# Editing a nanobody against an excisionase-family DNA-binding protein

The target was a DNA binding domain-containing protein of the excisionase family, from Sphingomonadaceae.

Target sequence: MIRKVKSEASVYASTDMVVASPLAVRVPQAVAMLGISRSKLYEFIQSGEIEIVKIGRATLLPVDGLGRFLEKHRNIQNPDA

Starting nanobody: QVQLVESGGALVQPGGSLRLSCAASGFTISDAVVRWYRQAPGKEREWVAGMMEDGSQTSYEDSVKGRFTISRDDARNTVYLQMNSLKPEDTAVYYCNVLDSYNYWGQGTQVTVSS

This is the structural model for those sequences.
């Protein structure tokens, strides 16, 4: 566990910053992030196993939803954790 | 007023065909992801088929691949499910799902496959 440190160089843990990371990605980025085929990603999207959000014609995949998807599959292979 | 209405459910013999319709009103389906689900008595609702907003990406649950086809008609603002080679295990209430900025569900249409 990385402790919150303000002493050495103080570059990495000293402020209340909103962490700027993508909230959602499009399909090509999600394919790359998950390491599964595009065809398989579409199957998971359509089955509802991977969450999407529609904004007009844009189909976005929330990054925390991709994380939940991976955790769910880890738990199936290791059901006690 | 936004509405999804499924129709076309019927009693058919094994090997028969049905075409389900899902008519949308109050919005256009052209930007929506469309899906079909079904629920057999005493079972959880399960996904059957889906189509992305531009129609180029369709997906099917394994047990219906090659027998069912999802389609849509933008001029009629309607989603379809063509069901061929029907089996008794296809007996269920079929639900249309349209995901736009909101997640819309119809009330379902009963399909019964029985000899």
């Amino acid at each position: 566990m990385i402790r919150k440190v303000k002493s050495e160089a103080s570059v990495y843990a000293s402020t209340d910053m909103v962490v700027a990371s993508p909230l959602a990605v499009r399909v090509p980025q999600a394919v790359a992030m998950l390491g599964i085929s595009r065809s398989k990603l579409y199957e998971f999207i359509q089955s509802g196993e991977i969450e999407i959000v529609k904004i007009g014609r844009a189909t976005l995949l929330p990054v925390d939803g991709l994380g939940r998807f991976l955790e769910k599959h880890r738990n199936i292979q290791n059901p006690d954790a | 007023q936004v509405q999804l209405v499924e129709s076309g459910g019927a009693l058919v013999q094994p090997g028969g065909s049905l075409r389900l319709s899902c008519a949308a009103s109050g919005f256009t389906i052209s930007d929506a992801v469309v899906r079909w689900y079904r629920q057999a008595p005493g079972k959880e609702r399960e996904w059957v088929a889906g189509m992305m907003e531009d129609g180029s990406q369709t997906s099917y649950e394994d047990s219906v691949k090659g027998r069912f086809t999802i389609s849509r008609d933008d001029a009629r603002n309607t989603v379809y499910l063509q069901m061929n080679s029907l089996k008794p295990e296809d007996t269920a209430v079929y639900y249309c799902n349209v995901l736009d900025s909101y997640n819309y569900w119809g009330q379902g249409t009963q399909v019964t496959v029985s000899s």

The site considered here comprised the target's helical residues R38, S39, Y42, E43, I45, Q46 and S47, strand residues K54 and T59, and loop residues G48, I52, G56 and R57. Both chains are numbered sequentially, without an antibody numbering scheme.

All structures and binding outcomes were computed, and none was measured. Each mutant was compared with the parent sequence, meaning the best design up to that point. The starting nanobody could not be placed reliably on the target.

## V34S, G50L and S101F

The mutant combining V34S, G50L and S101F had weaker predicted binding than the parent sequence. It made CDR1 more polar and added hydrophobic bulk to CDR2 and CDR3. With no dependable pose for either design, the loss could not be traced to one edit.

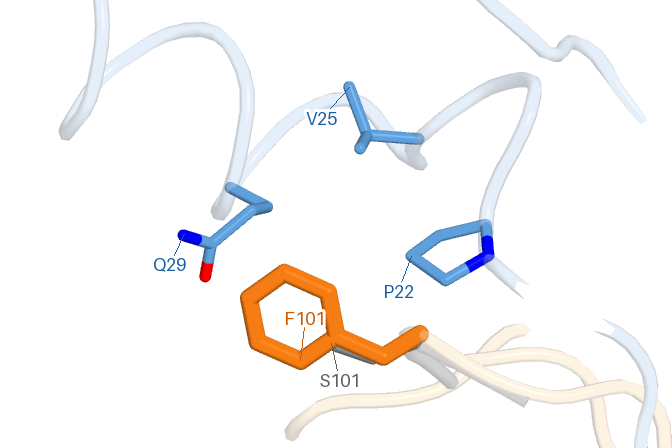
S101F near target P22, V25 and Q29, with the old binder laid onto the new pose; in close-ups the old side chain is gray, the new one orange and target residues blue. Only one of the repeated predictions is pictured each time, with dashes for its possible hydrogen bonds; the description keeps to bonds found in a majority of the models.

## S59T

S59T in CDR2 had a neutral influence on predicted binding. The threonine, which retained a hydroxyl, lay against target E43 and Q46 and hydrogen-bonded to Q46 through both backbone and side chain. These contacts brought no clear advantage, and the edit was dropped.

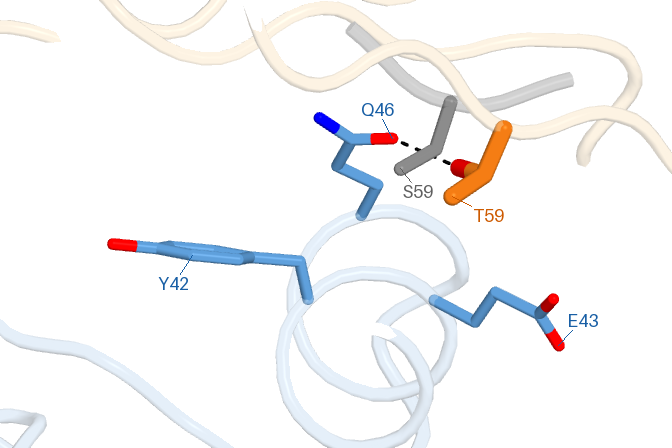
S59T with target Y42, E43 and Q46.

## E53V, L99E and S101N

Checked in silico, E53V with L99E and S101N looked like a downgrade. The edits removed a negative charge from CDR2, placed one in CDR3 and added an amide nearby. The pose remained uncertain, so contacts offered no explanation.

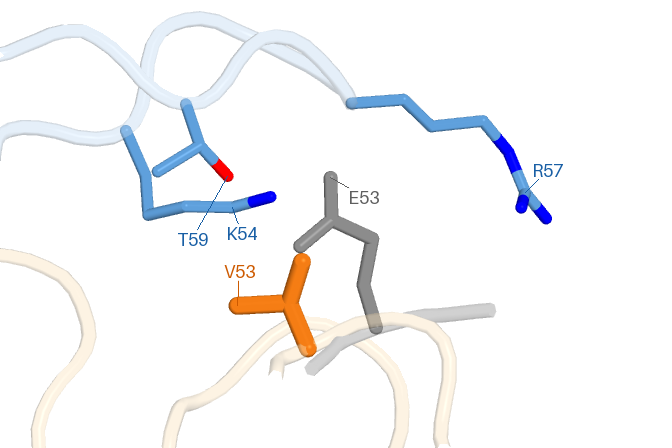
E53V with target K54, R57 and T59.

## G50F

In predicted binding, G50F was a step backward from the parent sequence. An aromatic ring in place of this CDR2 glycine may have been hard to accommodate, although there was no reliable pose to confirm crowding.

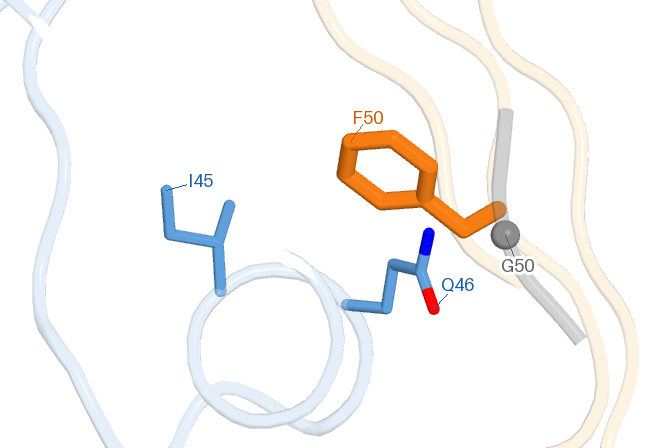
G50F with target I45 and Q46.

## D31S, R35Q and L99W

The mutant carrying D31S, R35Q and L99W was predicted to bind more weakly than the parent sequence. It lost two CDR1 charges and gained a large ring in CDR3. Its placement stayed unresolved, and the three effects could not be separated.

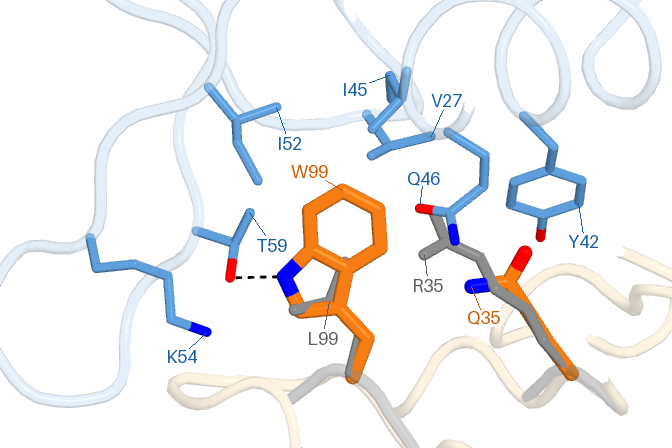
L99W and R35Q with target V27, Y42, I45, Q46, I52, K54 and T59, the old binder laid onto the new pose.

## D100S

D100S in CDR3 neither favored nor disfavored modelled binding. The small, uncharged serine only grazed target K54, and the starting sequence remained the parent.

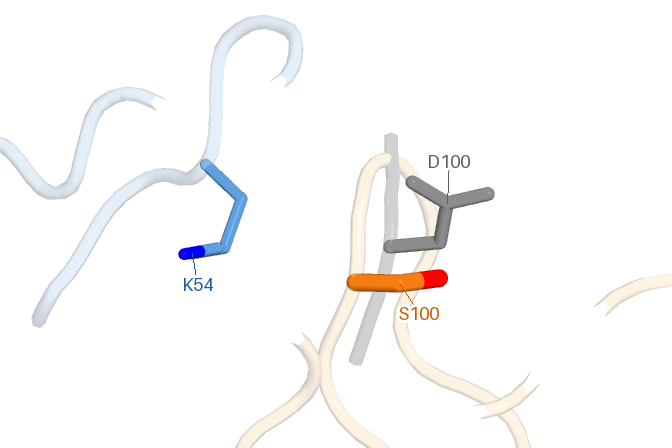
D100S with target K54.

## S59E

Computationally, S59E looked like a wash. A longer, negatively charged side chain at this CDR2 position left the nanobody without a settled pose.

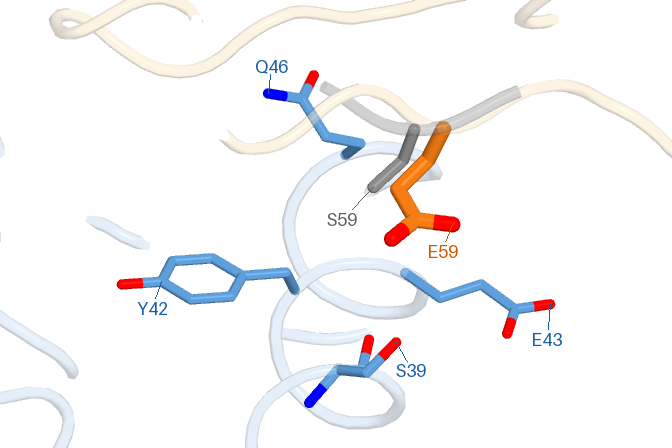
S59E with target S39, Y42, E43 and Q46.

## S101N

S101N was neither a gain nor a loss in predicted binding. Exchanging a hydroxyl for an amide in CDR3 yielded no trustworthy contacts, and the edit was set aside.

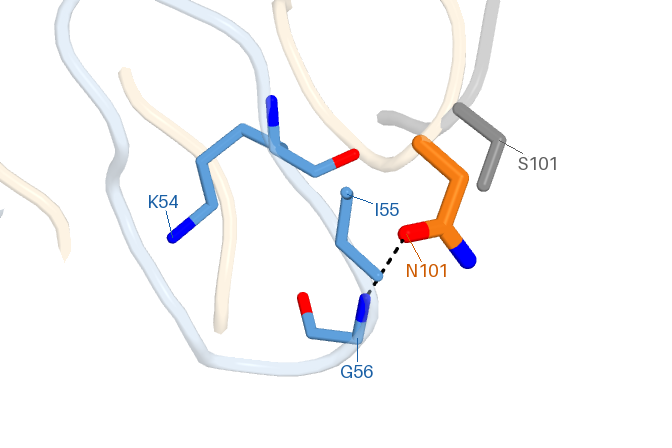
S101N with target K54, I55 and G56.

## R35N, Q57H and S101R

With R35N, Q57H and S101R together, computed binding was weaker than that of the parent sequence. The edits removed an arginine from CDR1, put an imidazole in CDR2 and added an arginine to CDR3. No credible pose emerged to explain the decline.

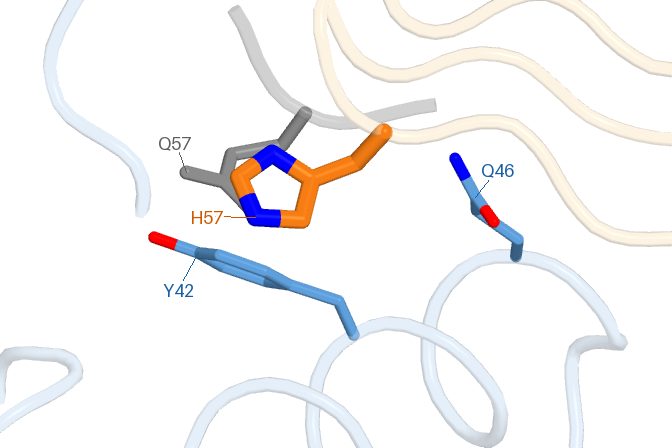
Q57H with target Y42 and Q46.

## Q57R

Q57R in CDR2 favored predicted binding and was carried forward. Whereas the glutamine design had no defined placement, binder R57 rested on target Y42, and its backbone hydrogen-bonded to target Q46. Arginine has a long aliphatic stem and a flat, charged tip, both suited to lying against an aromatic ring. This packing may have anchored the loop on the helix.

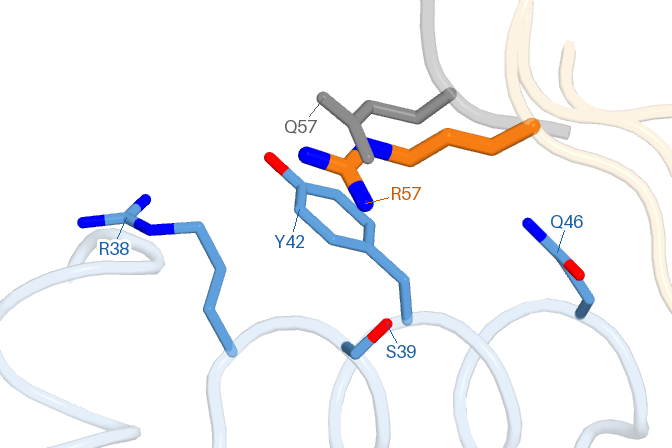
Q57R with target R38, S39, Y42 and Q46.

## S101N on the Q57R background

Checked again in silico, S101N looked like an even trade. Binder S101 had brushed target K54 and G56, while the asparagine formed a hydrogen bond to the G56 backbone. An exposed bond may gain little because water already satisfies both partners. Serine was retained.

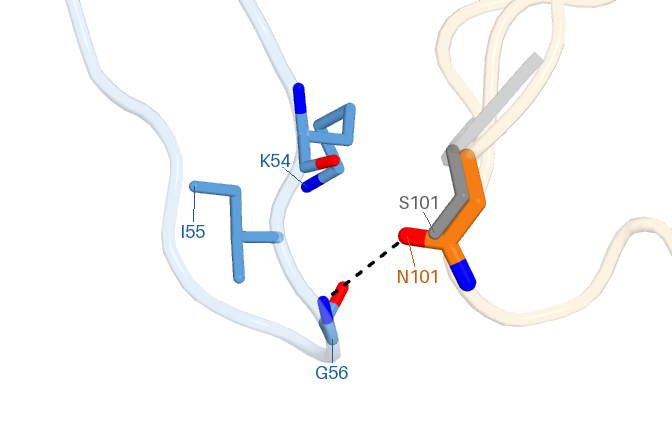
S101N with target K54, I55 and G56.

## R57M

For predicted binding, R57M was a setback relative to the parent sequence. Binder R57 had contacted target Y42 and Q46, but with methionine the pose became uncertain. Methionine is also long and flexible, so arginine's guanidinium group probably mattered beyond length alone.

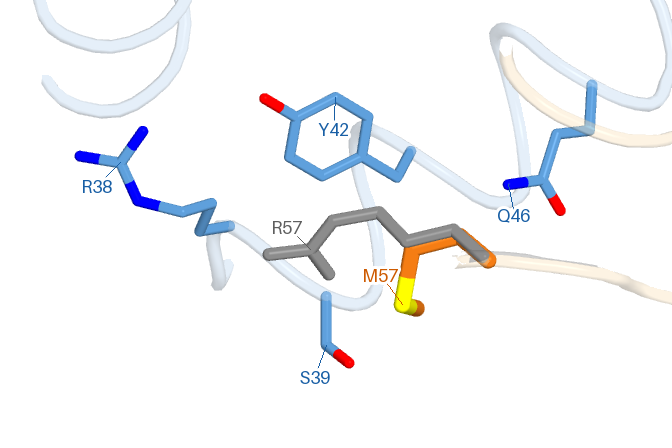
R57M with target R38, S39, Y42 and Q46, the mutant laid onto the earlier design's pose.

## L99I

The L99I mutant had weaker modelled binding than the parent sequence. Binder L99 in CDR3 had leaned on target I52, whereas the isoleucine mutant could not be placed with confidence. The two residues are similarly hydrophobic, which suggested that branching next to the backbone disturbed the fit or the loop's shape.

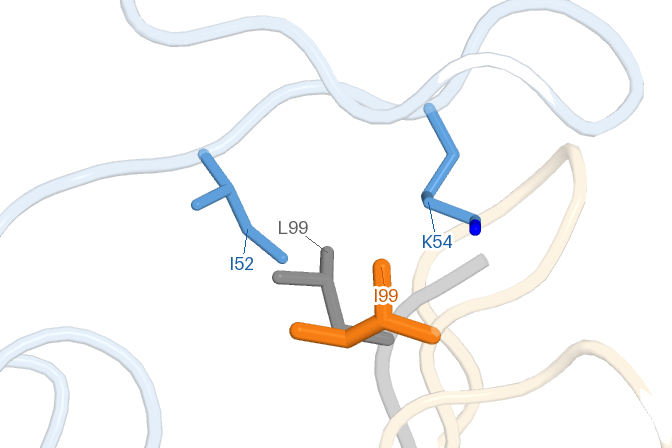
L99I with target I52 and K54.

## A32G, T58Q and L99K

Together, A32G, T58Q and L99K favored predicted binding, and this mutant became the parent sequence. Binder position 32 in CDR1 made no consistent target contact before or after, and position 58 in CDR2 continued to skim target Q46. Binder K99 packed against target I52 as leucine had, plausibly through its methylene chain.

The new contacts arose elsewhere. The backbone of binder S30 hydrogen-bonded to target R57, binder D31 met target G56, and binder R35 settled against target Q46. Glycine may have let CDR1 adjust, but no mutant isolated any of the three edits.

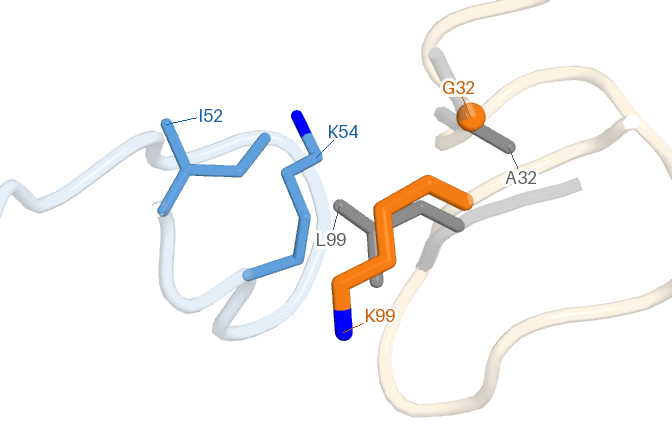
L99K and A32G with target I52 and K54.

## D100A

Evaluated in silico, D100A looked like an upgrade and was kept. Aspartate and alanine at this CDR3 position both made only marginal contact with target K54. Meanwhile, binder E53 stopped packing on target R57, and binder S101 lost a hydrogen bond to the K54 backbone. The contacts therefore did not explain the gain. Nor was removing the charge a general remedy, since D100S had been neutral in the starting sequence.

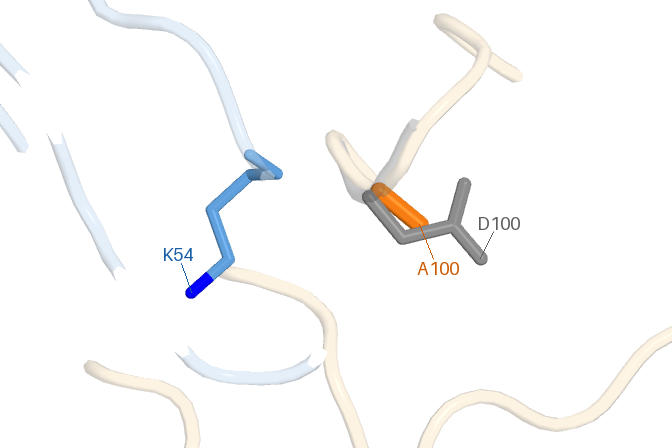
D100A with target K54.

## S59Y

In predicted binding, S59Y was a large step backward from the parent sequence. Binder S59 had packed on target E43 and hydrogen-bonded to Q46 through backbone and side chain. Tyrosine spread across target Y42, E43 and Q46 but made neither bond. Binder R35 also lost its packing on Q46, and framework Y37 lost its bond to the target S47 backbone.

Other changes appeared helpful: binder D31 formed a salt bridge with target R57, binder V33 reached target I52, the binder M51 backbone bonded to Q46, and binder R57 no longer sat close to the like charge of target R38. These did not compensate, suggesting that the ring displaced a more valuable arrangement around Q46. Serine stayed.

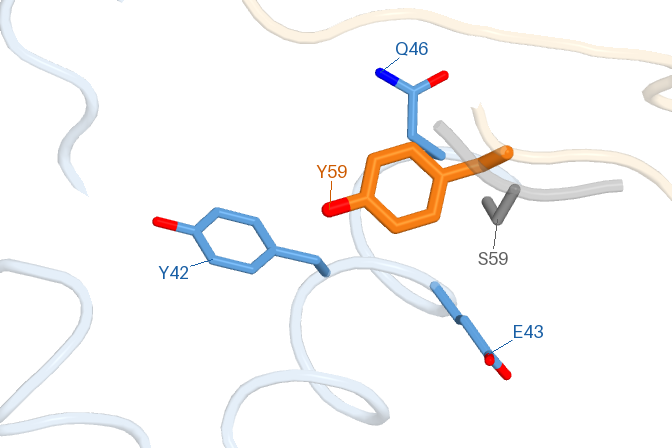
S59Y with target Y42, E43 and Q46.

## G50S

The G50S mutant was predicted to bind far more weakly than the parent sequence. The CDR2 glycine had scarcely met target Q46, whereas serine packed and hydrogen-bonded with it. Binder S59 gained packing on Q46 but lost its backbone bond there, and binder R35 lost its packing on the same residue. Binder E53 regained packing on target R57, and the like-charge approach to target R38 disappeared.

Even a small side chain thus seemed to rearrange the partners of Q46. A need for space at position 50 would also fit the poorer results with G50F and the mutant containing G50L.

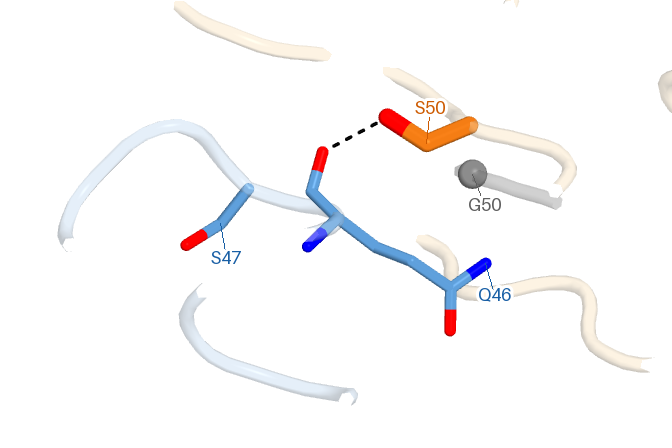
G50S with target Q46 and S47.

## The final design

The best design carried A32G, Q57R, T58Q, L99K and D100A. Its predicted binding was far better than that of the start, although the modelled interface was only moderately confident.

Final sequence: QVQLVESGGALVQPGGSLRLSCAASGFTISDGVVRWYRQAPGKEREWVAGMMEDGSRQSYEDSVKGRFTISRDDARNTVYLQMNSLKPEDTAVYYCNVKASYNYWGQGTQVTVSS

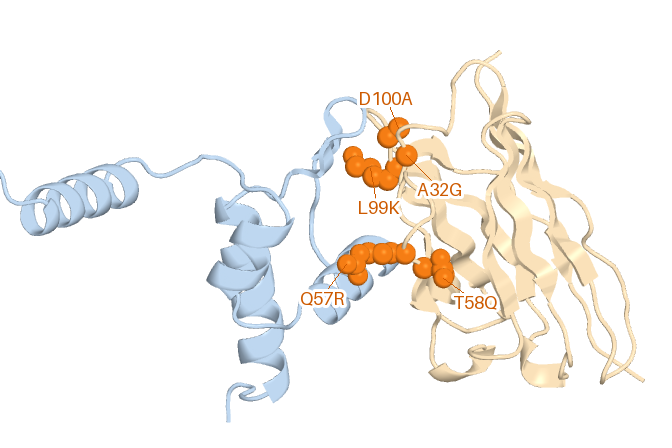
The whole final complex, with the target pale blue, the binder pale orange and side chains that differ from the start as orange spheres.

## What the predictions favored

The interface centered on target Q46 and its helix. Binder R35, W47, R57 and S59 all hydrogen-bonded to that residue, R35 also bonded to the target I45 backbone, and binder Y37 to the target S47 backbone. Binder M52 supplied hydrophobic packing against target Y42, I45 and Q46, while framework W47 covered Q46 and S47. The predictions favored arginine at binder position 57, lying on target Y42 despite the nearby positive charge of R38, together with glycine at 50 and a small hydroxyl-bearing residue at 59.

A second patch involved the target's strand and loop residues. Binder E53 formed a salt bridge with target K54, the binder D31 backbone bonded to K54, and binder S30 and D31 held the G56–R57 loop, though none of these binder positions was tested alone. Binder position 99 covered target I52 with leucine or lysine, neither branched next to the backbone, and alanine was preferred to aspartate at 100.

The predictions argued against side chains at binder position 50, tyrosine at 59, methionine at 57 and isoleucine at 99. Above all, they disfavored adding local contacts at the expense of the existing network around target Q46.